Researcher: The target is a blue (type 1) copper domain-containing protein from Actinomycetes: MALAAGAGVIMLAACGSTGSAGPAASGGTPAGSMPGMHMPKAAAQPGKAVAANTVAIKNFAFAPAAVTVRVGTTVTWTNTDEEPHTVSATSGPFHSGALINGATYRYTFTKPGQYQYLCTIHPFMHGNVVVTQ

The starting minibinder is: DDEEEYYRLLEELFKKYPDEVKEKYLEAKRKGLSYVNAYAEFIKEKFKEENPEAAPKYLPESDAGYRRFYRILRKLRKKYI

Modeller: All structures and binding changes here are computed predictions, not experimental observations.

Researcher: The binder's K29, in helix 2, has no steady contact with the target. I claim K29R is a better predicted binder than the starting design. Do you agree?

Modeller: I agree, and it becomes the parent sequence. R29 makes no steady contact either, but the pose shifts. Binder N37 gains hydrogen bonds to the target's H122 and I121 backbone, and binder V36 meets target E83, while binder L33 leaves I121. Any benefit seems indirect.

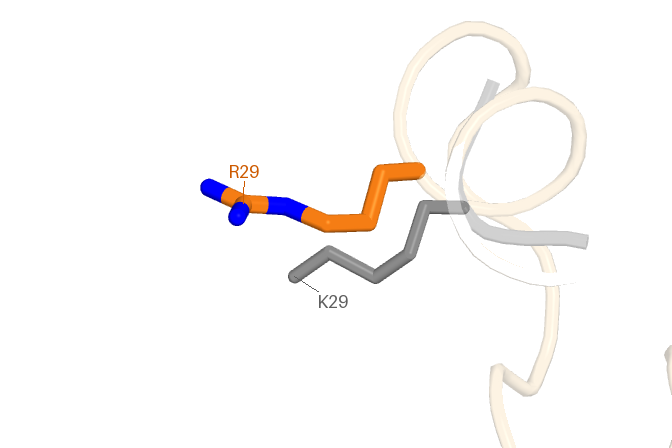
K29R, with the old binder laid onto the new pose, the old side chain gray and the new orange; target residues, blue in close-ups, are too distant to appear. These views use one predicted model apiece and draw its polar contacts as dashes; the discussion ignores those that don't recur across predictions.

Researcher: The binder's loop residue S34 rests on target P84 and hydrogen-bonds to H122. Could S34A give a tighter hold?

Modeller: No, the predicted hold is looser. A34 has no steady contact, and in the shifted pose binder N37 also loses H122. The serine hydroxyl may help position this loop in the present parent sequence.

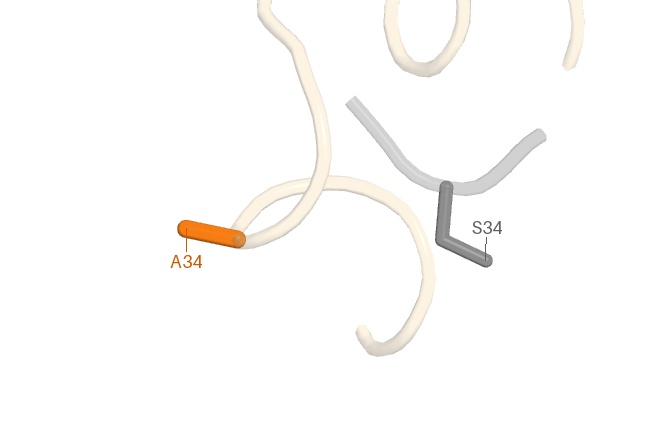
S34A, with the old binder laid onto the new pose and no target residue near enough to draw.

Researcher: D63, in the binder's helix 4, touches target F124 and hydrogen-bonds to H126. Is D63R predicted to strengthen or weaken binding?

Modeller: To weaken it greatly. The binder adopts a different pose, with R63 against target F60 and F124 and bonded to the N59 backbone. A long, positive side chain probably cannot replace the short carboxylate as a partner for H126.

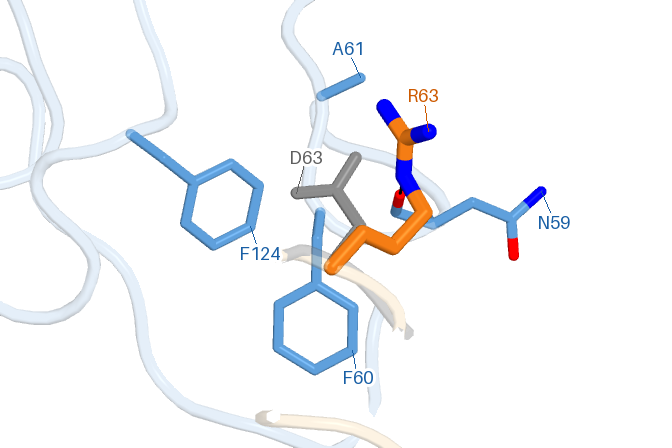
D63R near target N59, F60, A61 and F124, with the old binder laid onto the new pose.

Researcher: Along helix 4, Y66 touches target F124, R67 touches F60 and F124, and R77 pairs with E82. Binder R74 lies on target F60, hydrogen-bonds to N59 and forms salt bridges with D81 and E83. Is binding lower or higher after Y66T+R67Y+R74S+R77H?

Modeller: Far lower in the prediction, with no reliable pose. Removing two arginines that face the target's acidic loop is a plausible cause, but the four substitutions cannot be separated.

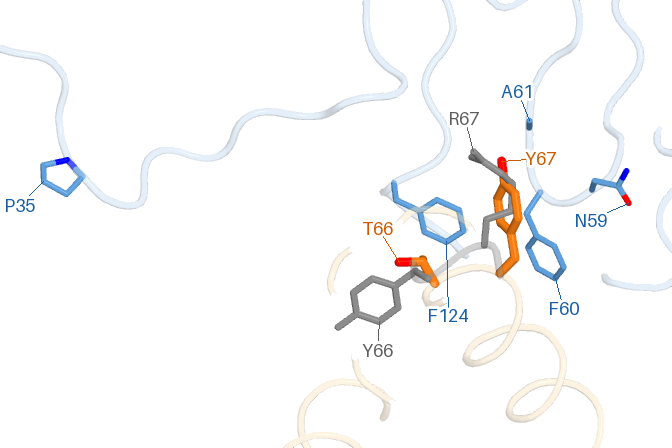
R67Y and Y66T near target P35, N59, F60, A61 and F124.

Researcher: Take binder R74 alone, with its links to target N59, F60, D81 and E83. My claim is that R74I improves predicted binding.

Modeller: I disagree; it is predicted to bind far worse. I74 still touches F60, but a hydrocarbon side chain supplies neither the salt bridges nor the hydrogen bond. Binder S34 and Y35 pick up bonds to target E83, apparently too little to compensate.

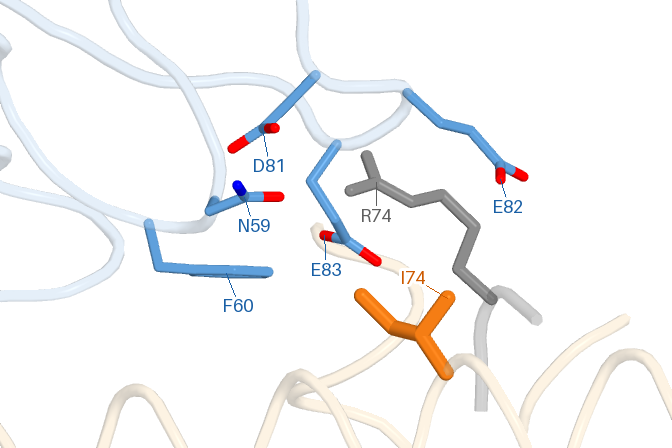
R74I near target N59, F60, D81, E82 and E83.

Researcher: Y35, in the binder's helix 3, leans on target E82. Binder R71 touches target N59 and hydrogen-bonds to its backbone. Could Y35G+R71N tighten the hold?

Modeller: Yes, the modelled hold is tighter, and this is the new parent sequence. The pose shifts, G35 has no steady contact, and N71 keeps both interactions with N59. A compact amide may make that bond with a closer fit, though either substitution could be responsible.

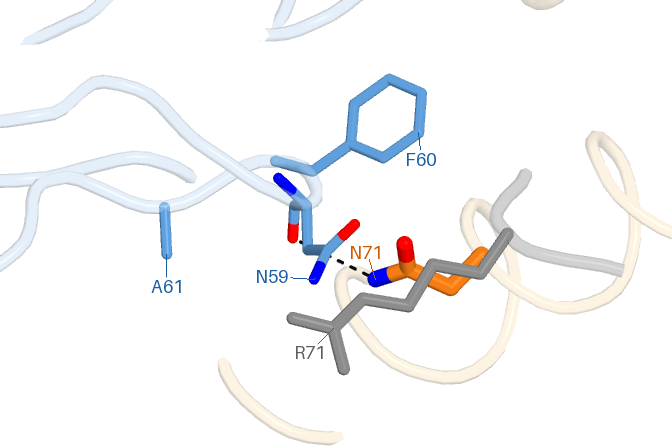
R71N near target N59, F60 and A61.

Researcher: With binder N71 now bonded to the target's N59 backbone, is the reversal N71R predicted to strengthen or weaken binding?

Modeller: To weaken it sharply. R71 loses N59 and only grazes target F60, and as the pose moves, binder N37 loses target H122. So asparagine matters, at least alongside G35, perhaps because its shorter reach suits the spacing.

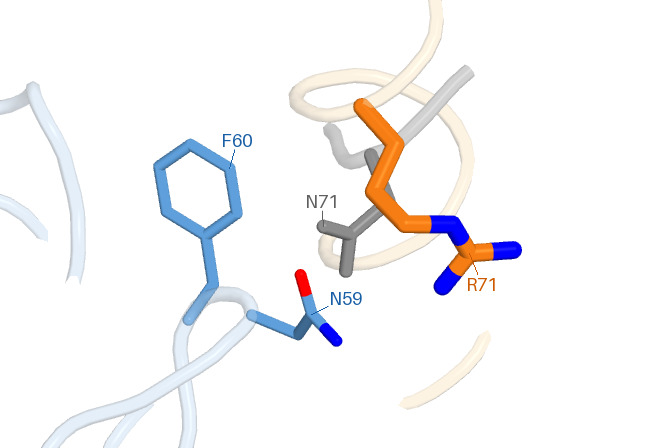
N71R near target N59 and F60.

Researcher: Binder S34 now bonds to target H122, V36 touches F60, Y66 touches F124, and R67 touches both phenylalanines. Is binding lower or higher after S34A+V36I+Y66E+R67I?

Modeller: Predicted binding is higher, so all four enter the parent sequence. In a shifted pose, A34 sits on target P84, I36 on F60, and E66 and I67 on F124. The isoleucines may fit those rings well, but no substitution can take individual credit. S34A was unfavorable alone earlier, so either its setting has changed or the others outweigh it.

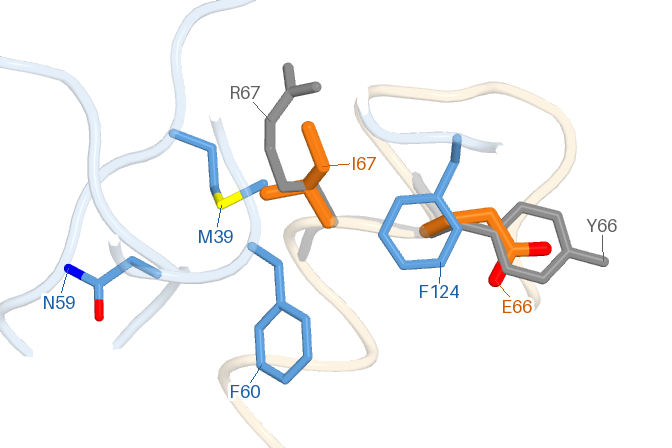
R67I and Y66E near target M39, N59, F60 and F124, with the old binder laid onto the new pose.

Researcher: Y70, in the binder's helix 4, contacts target F60, H122 and F124. I claim Y70K is the better predicted binder.

Modeller: I disagree. It is predicted to be far worse, and no dependable pose emerges. Tyrosine's broad ring spans three aromatic side chains, which a narrow, charged lysine is unlikely to do.

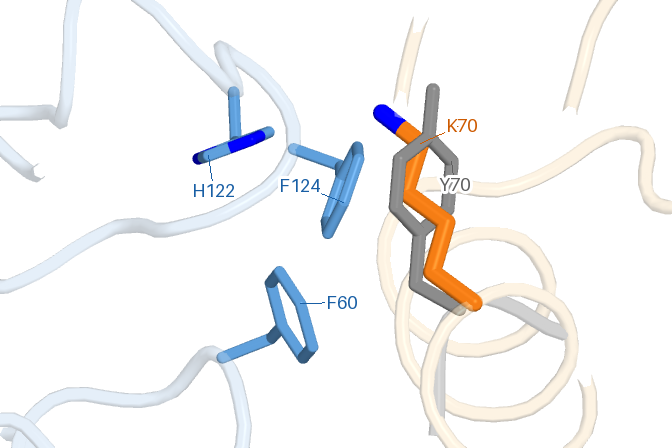
Y70K near target F60, H122 and F124, with the variant laid onto the earlier design's pose.

Researcher: Binder A34 rests on target P84, and R74 still engages N59, F60, D81 and E83. Could A34V+R74P give a tighter hold?

Modeller: No, the computed hold is much looser, and the binder's placement is uncertain. Proline removes the positive charge and tends to disrupt helices, which could be explanation enough. Valine's share is unknown.

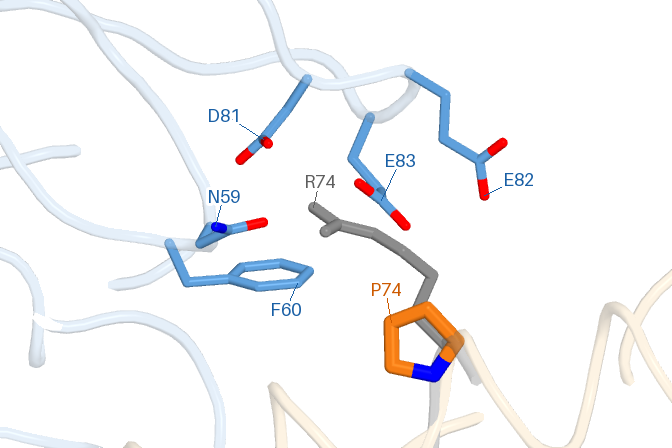
R74P near target N59, F60, D81, E82 and E83, with the variant laid onto the earlier design's pose.

Researcher: Binder I36 lies against target F60, and E66 against F124. Is I36T+E66K predicted to strengthen or weaken binding?

Modeller: To weaken it greatly. The pose shifts, yet both contacts persist, and T36 adds a hydrogen bond to target E83. The contacts do not explain the loss; reduced nonpolar surface at 36 or the charge reversal at 66 might.

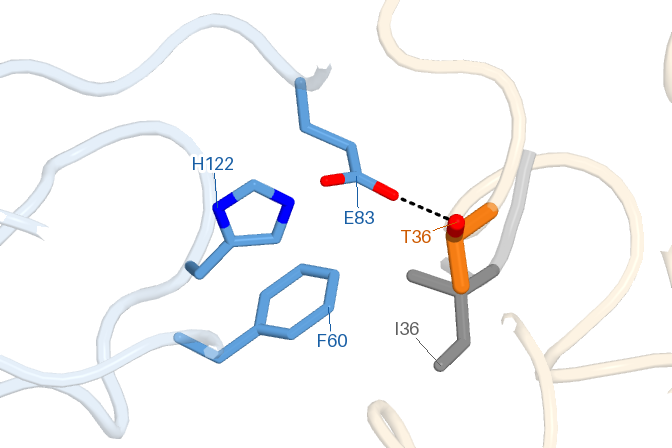
I36T near target F60, E83 and H122.

Researcher: Binder A34 touches target P84, A64 has no steady partner, N71 bonds to N59, and R74 bridges D81 and E83. Is binding lower or higher after A34S+A64M+N71L+R74H?

Modeller: Much lower, by prediction. S34 adds a bond to target E83, M64 stays free, and L71 touches target M37, M39, N59 and F60 without a hydrogen bond. H74 only brushes F60 and E82, and binder K78 loses its salt bridge to E82 as the pose shifts. The added contacts probably cannot replace the lost polar ones.

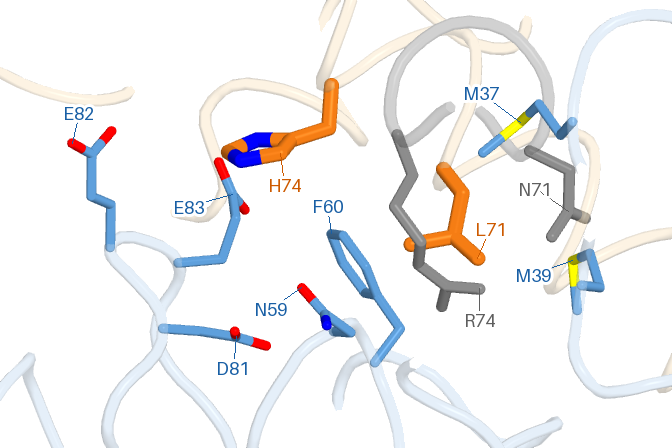
N71L and R74H near target M37, M39, N59, F60, D81, E82 and E83.

Researcher: E3, in the binder's helix 1, has no steady contact. Binder Y70 covers the target's aromatic patch, R74 pairs with D81 and E83, and K78 with E82. I claim E3Y+Y70E+R74H+K78Y improves predicted binding.

Modeller: I disagree; the prediction is far worse and gives no trustworthy pose. The variant gives up the central ring and two basic residues together, so it likely undermines both the aromatic packing and the charge pairing.

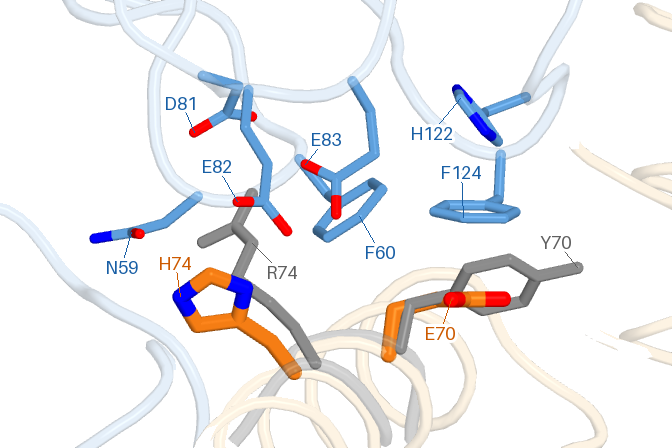
R74H and Y70E near target N59, F60, D81, E82, E83, H122 and F124, with the variant laid onto the earlier design's pose.

Researcher: Could I36T by itself, changing the binder residue that lies on target F60, tighten the hold?

Modeller: No, the predicted hold is looser. The pose shifts, and T36 makes only glancing contact with target F60 and E83. A larger nonpolar side chain seems to suit that ring better. The loss is smaller than with I36T+E66K, suggesting that the lysine adds a cost there.

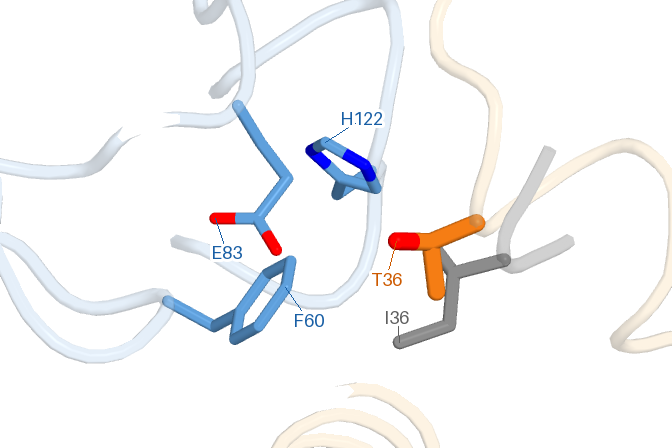
I36T near target F60, E83 and H122.

Researcher: Binder I67 sits on target F124, while N71 touches N59 and bonds to its backbone. Is I67Y+N71Q predicted to strengthen or weaken binding?

Modeller: To weaken it considerably. Y67 reaches target M39, P40, F60 and F124, and Q71 keeps the backbone bond but loses the packing on N59. Binder K78 also parts from target E82. The larger side chains may push helix 4 out of position, so extra contacts need not mean a better fit.

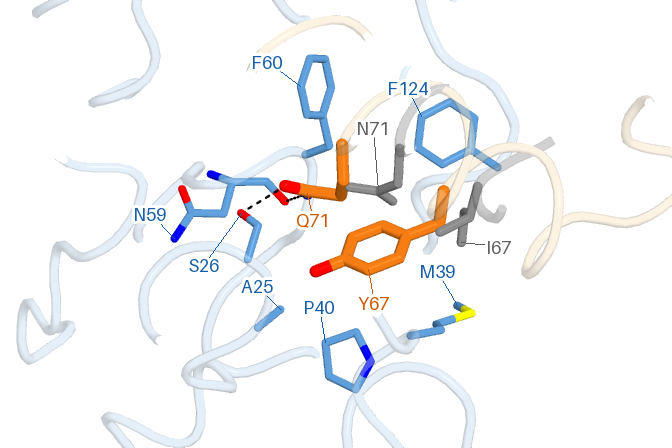
I67Y and N71Q near target A25, S26, M39, P40, N59, F60 and F124.

Researcher: With binder I67 on target F124 and R74 paired with D81 and E83, is binding lower or higher after I67V+R74E?

Modeller: The model puts it far lower. V67 retains F124, but E74 brings a negative charge close to target E82 and E83. The pose shifts, and although the binder's backbone at G35 and I36 bonds to E83, K78 loses E82. Repulsion in place of attraction is the likely main cause.

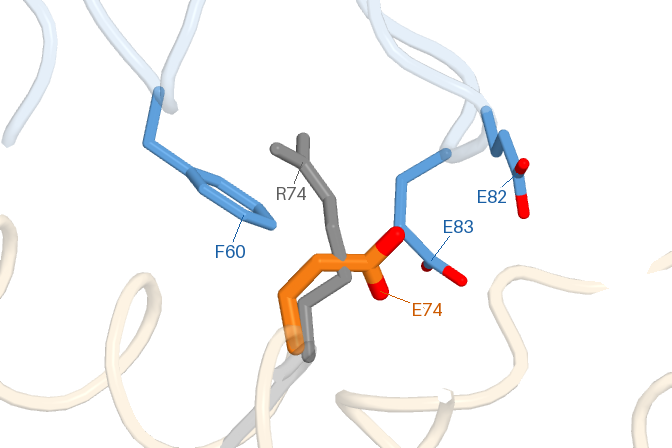
R74E near target F60, E82 and E83, with the old binder laid onto the new pose.

Researcher: Consider binder Y70 again, against target F60, H122 and F124. My claim is that Y70D makes a better predicted binder.

Modeller: I disagree; it is predicted to bind far worse, with no convincing pose. Aspartate is short and costly to bury. Since both charges fare badly here, the missing ring is probably what matters.

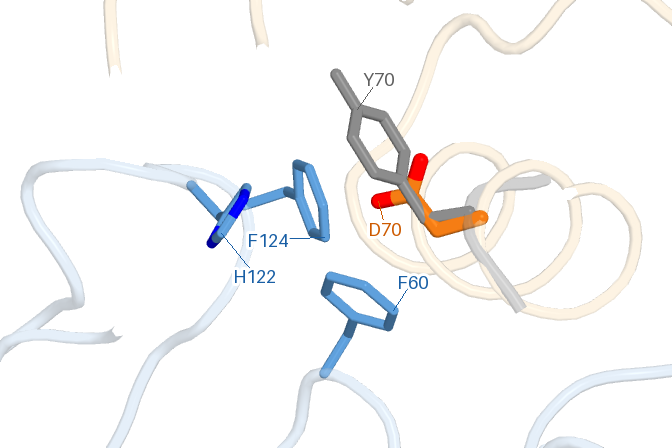
Y70D near target F60, H122 and F124, with the variant laid onto the earlier design's pose.

Researcher: Could Y70K+N71R tighten the hold, replacing the binder's ring on that aromatic patch and its amide at target N59?

Modeller: No, the predicted hold is far looser, and the pose is unresolved. Each substitution is strongly unfavorable alone, and neither appears to rescue the other.

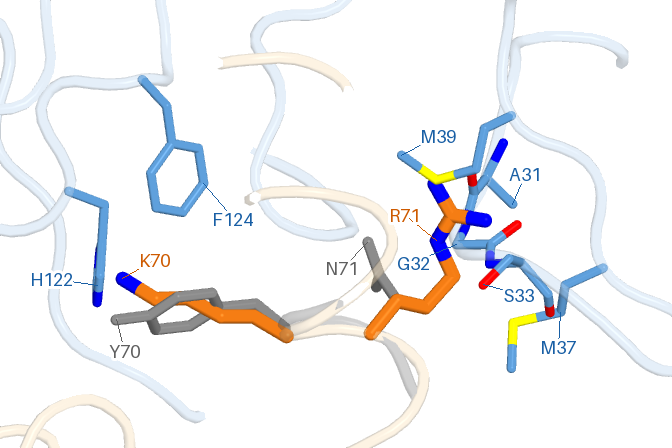
Y70K and N71R with target A31, G32, S33, M37, M39, H122 and F124, the variant laid onto the earlier design's pose.

Researcher: Which design is best overall, and what does this target want from a binder?

Modeller: The best carries K29R+S34A+Y35G+V36I+Y66E+R67I+R71N. It is predicted to bind far better than the starting design, with a confidently modelled interface. Its sequence is: DDEEEYYRLLEELFKKYPDEVKEKYLEARRKGLAGINAYAEFIKEKFKEENPEAAPKYLPESDAGEIRFYNILRKLRKKYI

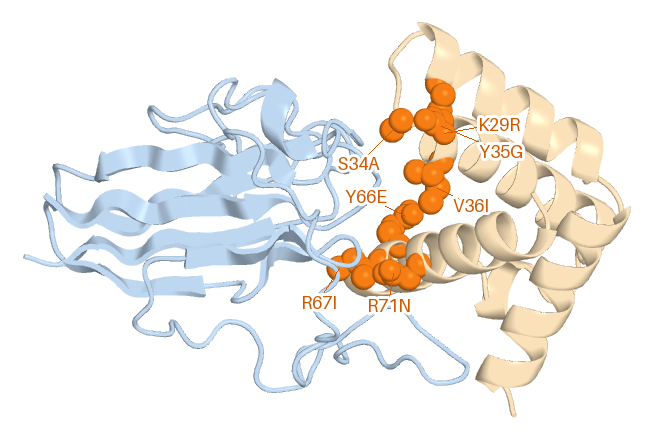
The final complex, with the target pale blue, the binder pale orange and side chains that differ from the start as orange spheres.

Modeller: The predictions favor a helix 4 that matches both an aromatic patch and an acidic loop. They favor the ring of binder Y70 against target F60, H122 and F124, with nonpolar I36 on F60 and I67 and E66 beside F124. They also favor binder R74 facing target D81 and E83, supported by R77 and K78 at E82.

Short polar side chains complete the modelled interface: binder D63 bonds to target H126, N71 to the N59 backbone, and N37 to H122 and the I121 backbone. Binder A34 rests on target P84, though alanine there, like G35, E66 and I67, is favored only as part of a combination.

The predictions argue against a charged residue at binder position 70, losing the arginine at 74, arginine at 63, longer side chains at 71 and threonine at 36. New contacts elsewhere do not make up for those changes in any of these variants.